A nanobody against ribosomal protein uL22

The starting design is a nanobody that sits against a largely helical patch of the large ribosomal subunit protein uL22 from Thermomicrobium roseum.

Target sequence: MEVRAMVREVRVSPQKARMVIDVIRGKPLRDALAVLQVLPQKTAPIALKLLRSAAANAEHNYDLDPDRLYVKRIYVDEGPRYKRWQPHARGRVGRKWRRTSHITVILDELPEKGAPRG

Starting nanobody: QVQLVESGGGLVQPGGSLRLSCVASGFTSADSSILLIGWFRQAPGKEREGLSLITADPDGATSYSDSVKGRFTISRDNAKNTVYLQMNSLKPEDTAVYYCVAIVYEDGVYYWYWGQGTQVTVSS

Folding the sequences together gives this model.
């Protein structure tokens, strides 16, 4: 039973986001949650909230046991970029491109309790 | 075949200190690289909790969870392939099994290796 969750337009570049999510791909949910608590990158707390939301949905809507879930798929898509336009009396415009990310997770049930790690 | 062996657990009074050790071995024909080594714990009936990580590169960057920051210190001795967790100002809430973990990158995949754990009990 697959359970999907997504967060859109996260203010982290796709490259930075992938540095975190690639570590937890394929891991048991409980282990992924534990590592995300201590990883220092900005993406770690965002991914933690996303995984907790997906797990709560799996438990609430489908009666799945969170201890039997794993990160089957997780990936980042590029979100919209923002240009900041600031009109100036002298006509000069300072611009910075801001990149965003969409992060998608799919949880699924482990085939057996205590599925292999690593 | 990375293997991790924890030691240094035991019974200690509140306010006391312990030093955990984690010895890593099994890098016989390594196309693999340890990227991170760290410490986790799990108390009965609770989620596994991440405590601290240290990078394997020469800079040895560290990170800590808020629950242990200021009380616990991670360090390493590369000559002995050993990572330490110095635990000070211990509280009954620190009672748990403590696990060492290594995160290894090999051929595009992150592998996680866990030790068997060492019991820490904080009780008067």
């Amino acid at each position: 039973m697959e359970v999907r969750a997504m967060v859109r337009e996260v203010r982290v570049s796709p490259q930075k986001a992938r540095m975190v999510i690639d570590v937890i791909r394929g891991k048991p949910l409980r282990d992924a949650l534990a590592v995300l608590q201590v990883l220092p990158q900005k993406t770690a707390p965002i991914a933690l909230k996303l995984l907790r939301s997906a797990a709560a949905n799996a438990e609430h809507n489908y009666d799945l046991d969170p201890d039997r879930l794993y990160v089957k798929r997780i990936y980042v898509d590029e979100g919209p970029r923002y240009k900041r336009w600031q009109p100036h009396a002298r006509g000069r415009v300072g611009r910075k491109w801001r990149r965003t990310s969409h992060i998608t997770v799919i949880l699924d049930e482990l085939p057996e309790k205590g599925a292999p790690r690593g | 075949q990375v293997q991790l062996v924890e030691s240094g657990g035991g019974l200690v009074q509140p306010g006391g200190s312990l030093r955990l050790s984690c010895v890593a071995s099994g890098f016989t024909s390594a196309d693999s690289s340890i990227l991170l080594i760290g410490w986790f714990r799990q108390a009965p009936g609770k989620e596994r909790e991440g405590l601290s990580l240290i990078t394997a590169d020469p800079d040895g960057a560290t990170s800590y969870s808020d629950s242990v920051k200021g009380r616990f210190t991670i360090s390493r001795d590369n000559a002995k392939n050993t990572v330490y967790l110095q635990m000070n100002s211990l509280k009954p809430e620190d009672t748990a099994v403590y696990y060492c973990v290594a995160i290894v990158y090999e051929d595009g995949v992150y592998y996680w290796y866990w030790g068997q754990g060492t019991q820490v009990t904080v009780s008067s």

Numbering runs sequentially along each chain, with no antibody scheme. From the binder's CDR3 loop, I103, Y110 and W112 gather around target V23, while L53 in CDR2 rests on target V38 and L39. The framework joins in: F40 lies against target A34 and V35, R48 forms a salt bridge with target D31, and S63 hydrogen-bonds to the backbone of target V38.

All structures and binding effects here are computed, and confirming them would take experiments. Each round makes substitutions in the parent, meaning the best design so far.

1. How does a variant with Y to D at position 110 and W to Y at position 112 compare with the parent? It is predicted to bind far more weakly. The original rings cover a stretch including target D22, V23, K27 and V35, and the variant has no reliable pose. A smaller ring and a negative charge near target D22 could each be responsible.

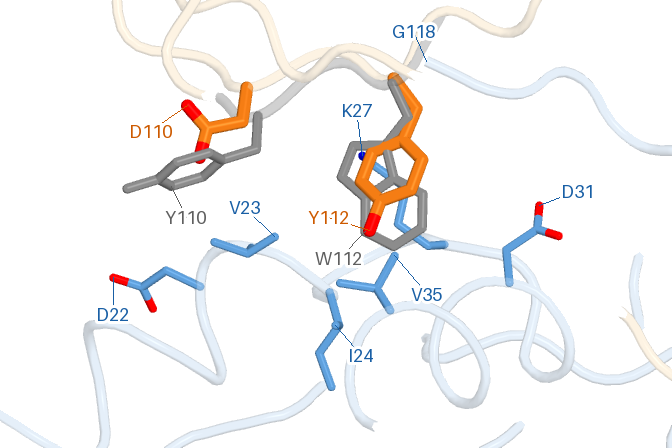
Y to D at position 110 and W to Y at position 112, overlaid on the parent's pose near target D22, V23 and K27, with old side chains gray, new ones orange and target residues blue. Only one of the repeated predictions is pictured each time, with dashes for its possible hydrogen bonds; the text counts only contacts that most of the models share.

2. Is it true that Y to S at position 110 would impair recognition? No, predicted recognition holds about steady, and the parent stays. Serine gives up packing on target D22 but hydrogen-bonds to the backbone of D22 and V23, which may compensate. Its own backbone keeps the bond to target K27.

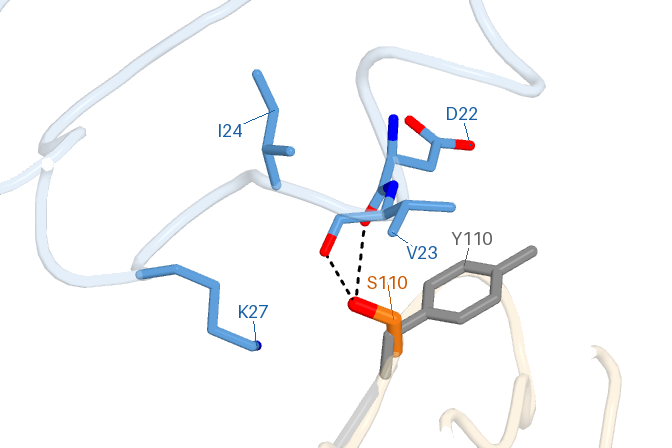
Y to S at position 110, beside target D22, V23 and K27.

3. Do Y to N at position 111 and W to Q at position 112 gain affinity? No, predicted affinity falls, and the variant cannot be placed with confidence. Binder Y111 has no consistent target contact, whereas W112 packs broadly and hydrogen-bonds to the backbone of target V23. That makes position 112 the likelier cause, though the pair cannot prove it.

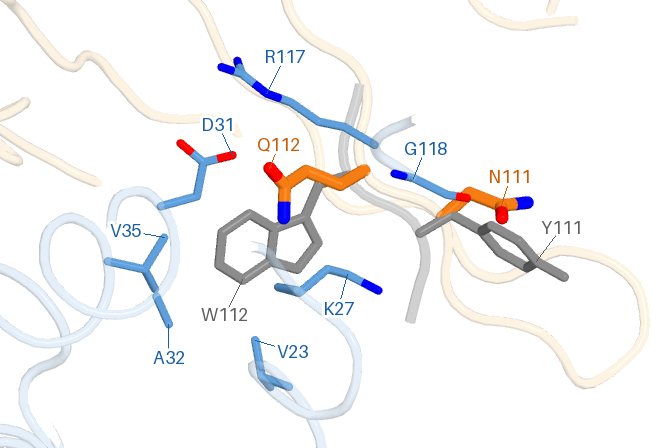
Y to N at position 111 and W to Q at position 112, overlaid on the parent's pose near target V23, K27 and D31.

4. How is binding affected by L to R at position 53? Hardly at all in the prediction, so leucine stays. Arginine keeps contact with target V38, bonds to its backbone and trades target L39 for P40. Binder F40 and G50 gain contacts while I103 and W112 lose some with target V23, so the changes may cancel.

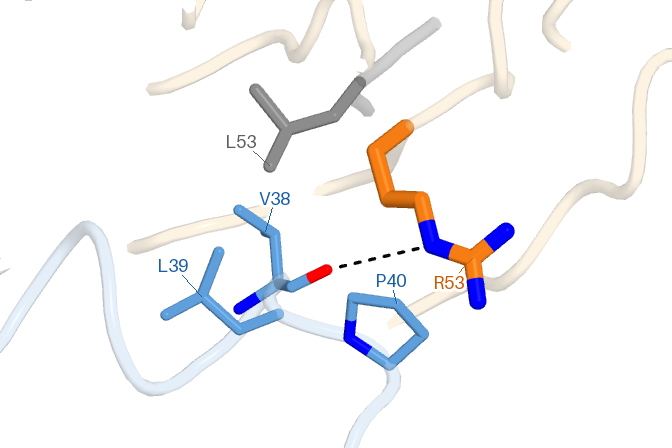
L to R at position 53, beside target V38, L39 and P40.

5. How does the variant with L to Y at position 36 bind compared with the parent? It is predicted to bind more tightly and becomes the new parent. Leucine at this CDR1 position only grazes target L39. Tyrosine packs against target L39 and P40 and hydrogen-bonds to Q41, suggesting that a longer ring with a polar tip suits this loop.

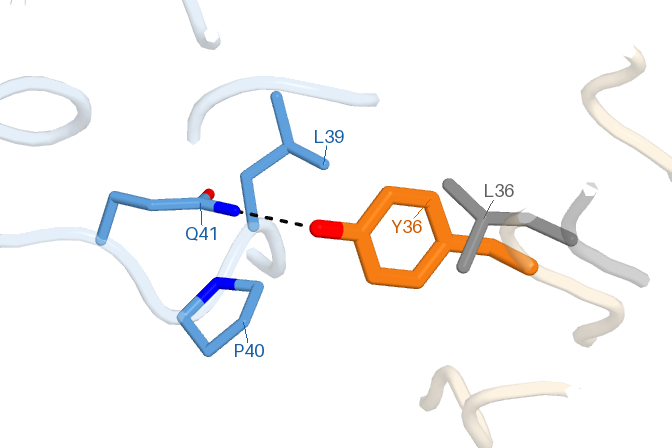
L to Y at position 36, beside target L39, P40 and Q41.

6. Would L to F at position 53 with W to Q at position 112 impair recognition? Yes, predicted recognition suffers badly, and no dependable pose emerges. Phenylalanine may crowd target V38 and L39, where leucine fits. Glutamine, now in a second losing pair, probably replaces little of tryptophan's nonpolar contact with target V23 and V35.

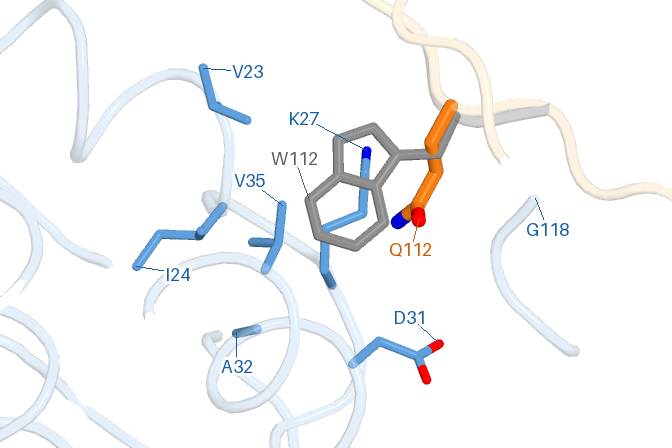
W to Q at position 112, overlaid on the parent's pose near target V23, K27 and V35.

7. Do L to Q at position 53 and Y to R at position 110 raise affinity? No, computed affinity drops sharply, leaving the pose uncertain. Glutamine would put a polar amide against the greasy target V38 and L39, and arginine a positive charge near target K27. Either mismatch could matter.

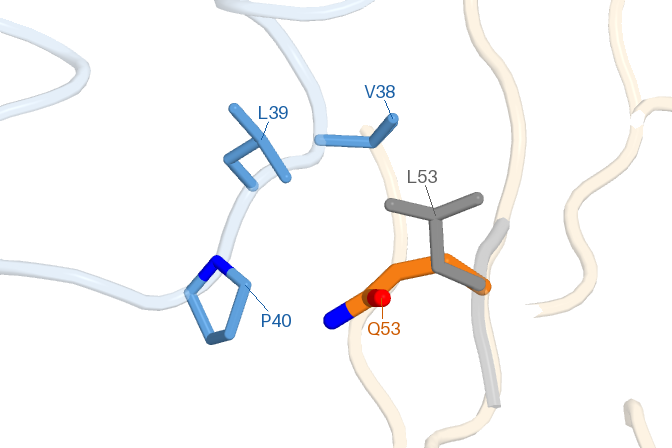
L to Q at position 53, overlaid on the parent's pose near target V38, L39 and P40.

8. What happens to binding with Y to D at position 36 and I to L at position 103? It is predicted to weaken greatly, with no trustworthy pose. Short, charged aspartate seems a poor replacement for the ring lying on target L39 and P40. Leucine also reshapes the side chain touching target V23, and its share of the loss is unknown.

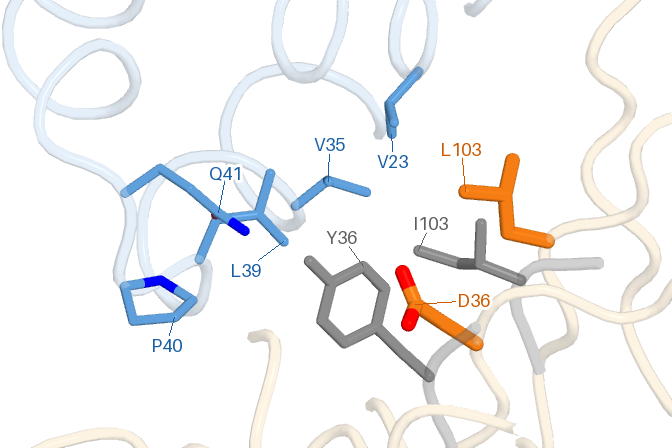
Y to D at position 36 and I to L at position 103, with target V23, L39, P40 and Q41.

9. How does the variant with I to F at position 103 compare with the parent? Its modelled binding is weaker. Isoleucine touches target V23, while phenylalanine meets target V35 instead, and a new salt bridge from binder E47 to target R30 does not make up the difference. The ring may be too bulky for this spot.

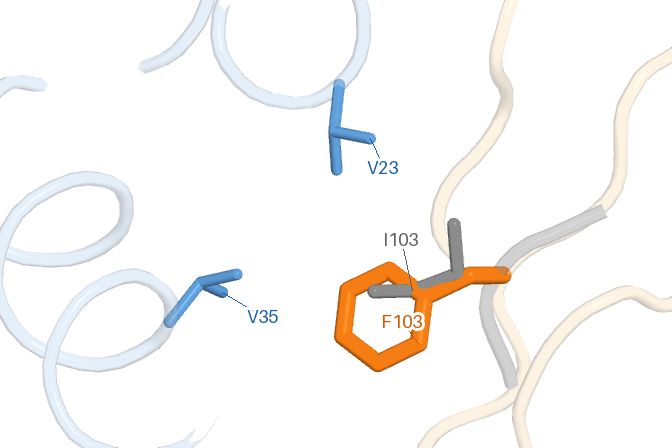
I to F at position 103, beside target V23 and V35.

10. Is it true that Y to N at position 36 with Y to F at position 110 would impair recognition? Yes, the predicted loss is large. Phenylalanine preserves the contacts with target D22, V23 and K27, but asparagine loses hold of target L39, P40 and Q41. The contacts therefore point toward position 36 as the likely cause.

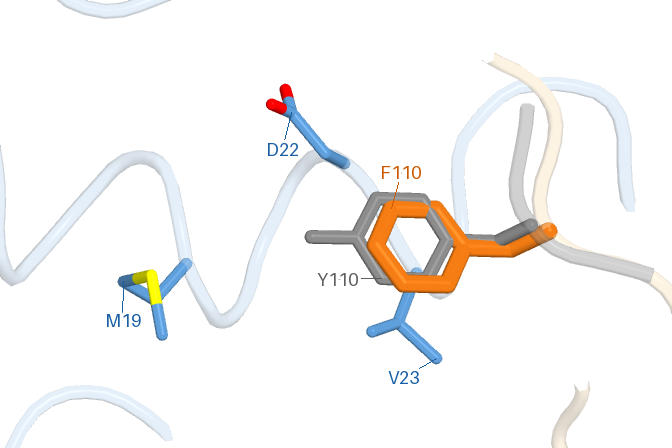
Y to F at position 110, beside target M19, D22 and V23.

11. Do I to R at position 34 and Y to T at position 110 gain affinity? Yes, predicted affinity improves, and both enter the parent. In CDR1, isoleucine has no lasting target contact, while arginine brushes target M19 and D22, perhaps drawn by the aspartate's charge. Threonine bonds to the backbone of target D22 and keeps the V23 and K27 contacts. Meanwhile, binder Y36 loses target P40 and binder W112 loses target I24. Neither substitution can take sole credit.

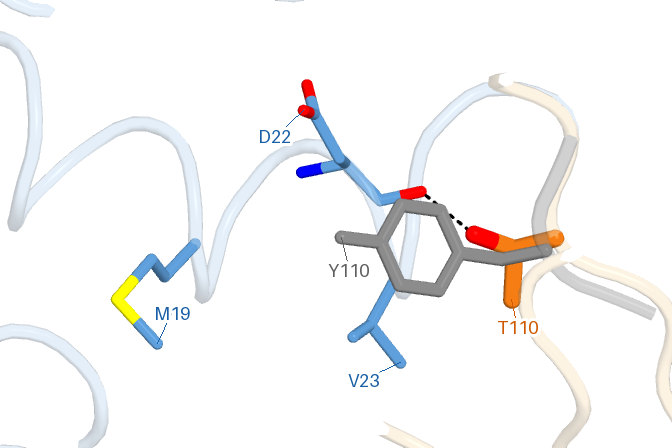
Y to T at position 110, beside target M19, D22 and V23.

12. How is binding affected by Y to W at position 36 and L to E at position 53? Very negatively in the prediction, and the pose is unresolved. Tryptophan lacks the hydroxyl that probably lets tyrosine bond to target Q41. Glutamate would bring a charge against target V38 and L39, where shedding its water could be costly.

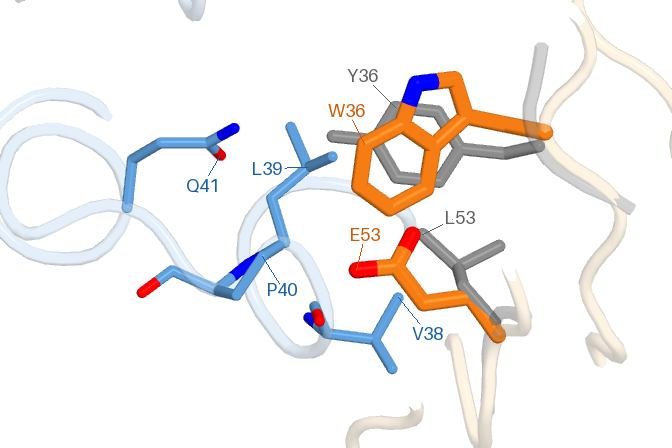
Y to W at position 36 and L to E at position 53, overlaid on the parent's pose near target V38, L39 and Q41.

13. How does the variant with Y to T at position 105 bind relative to the parent? It is expected to bind more weakly. Neither residue at this CDR3 position keeps in touch with the target, and binder Y36 even regains target P40. The contacts do not explain this result.

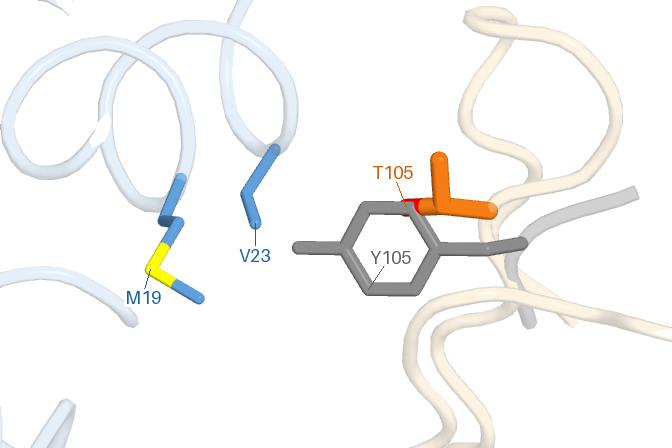
Y to T at position 105, with target M19 and V23.

14. Would R to G at position 34 with L to R at position 53 impair recognition? Yes, severely according to the prediction, with no convincing pose. Arginine at 53 is about neutral in round 4, albeit in an earlier parent, so suspicion falls on glycine. It removes the side chain that skims target M19 and D22 and may loosen CDR1.

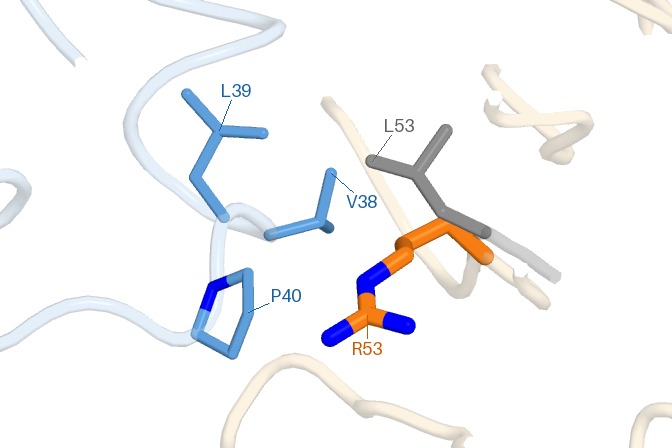
L to R at position 53, with target V38, L39 and P40.

15. Do R to M at position 34 and Y to R at position 36 increase affinity? No, they reduce predicted affinity. Methionine loses the light touch on target M19 and D22, while arginine at 36 still rests on target L39 but lacks the bond to Q41. Either loss may contribute.

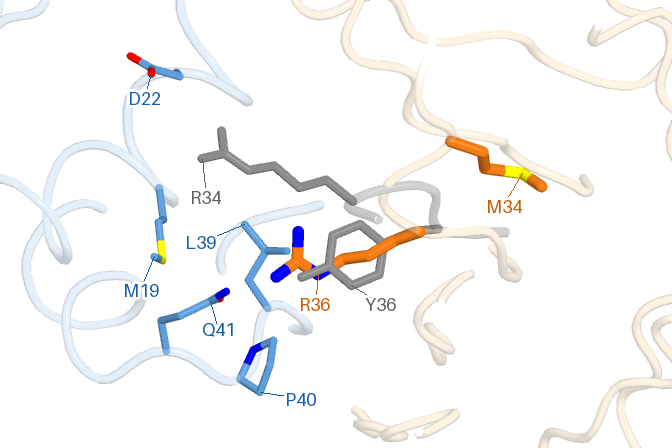
R to M at position 34 and Y to R at position 36, with target M19, D22, L39 and Q41.

16. What do T to Y at position 110 and W to L at position 112 do to binding? They are predicted to strengthen it, and both carry forward. Tyrosine packs on target D22 in place of threonine's bond to its backbone. Leucine lets go of target V23 but keeps K27, D31 and V35. Binder I103 shifts from target V23 to V35, and the backbone of binder G50 bonds to target Q37. A smaller hydrophobic residue may let the interface settle differently, though neither substitution is tested alone.

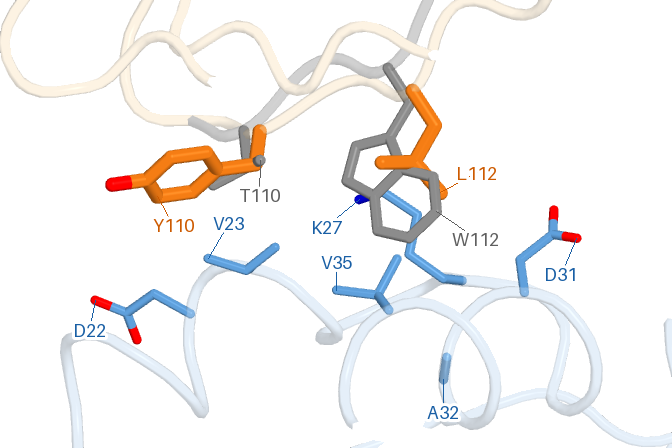
T to Y at position 110 and W to L at position 112, beside target D22, V23, K27, D31 and V35.

17. How does a variant with I to Y at position 103 and Y to Q at position 110 compare with the parent? Its predicted binding is far weaker, with no clear pose, so the parent stands. Tyrosine may crowd target V35, in keeping with the result for phenylalanine at 103. Glutamine also removes the ring that covers target D22 and V23.

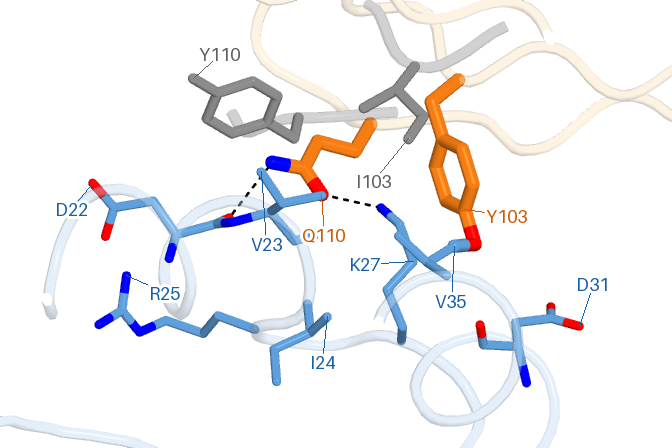
I to Y at position 103 and Y to Q at position 110, overlaid on the parent's pose near target D22, V23 and V35.

The best design is the one from round 16, predicted to bind far better than the start. It carries I to R at position 34, L to Y at position 36 and W to L at position 112, and its interface is modelled with confidence.

Final nanobody: QVQLVESGGGLVQPGGSLRLSCVASGFTSADSSRLYIGWFRQAPGKEREGLSLITADPDGATSYSDSVKGRFTISRDNAKNTVYLQMNSLKPEDTAVYYCVAIVYEDGVYYLYWGQGTQVTVSS

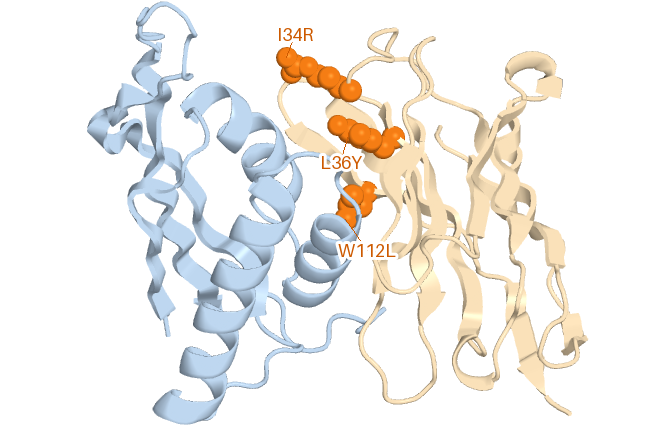
The final complex, with the target pale blue, the binder pale orange and side chains that differ from the start as orange spheres.

For this target, the predictions favor hydrophobic cover over its V23, V35, V38 and L39, with polar bonds around the edges. The clearest preference is tyrosine at binder position 36, reaching target L39 and Q41. They also favor aliphatic binder residues: isoleucine at 103, leucine at 112 alongside Y110, and leucine at 53, although arginine alone is tolerated there. Binder position 110 bonds to target K27 through its backbone and accepts tyrosine, serine or, alongside R34, threonine. Binder R34 and Y105 appear worth keeping despite little or no direct contact.

The binder's framework completes the modelled interface, with F40 on target A34 and V35, hydrogen bonds from G50 and S63, and salt bridges from E47 to target R52 and from R48 to target D31.

The predictions argue against an aromatic ring at binder position 103. With less certainty, since the evidence comes from paired substitutions, they also discourage replacing Y36, or placing glycine at 34, glutamine at 112, glutamate or glutamine at 53, or a charged side chain at 110.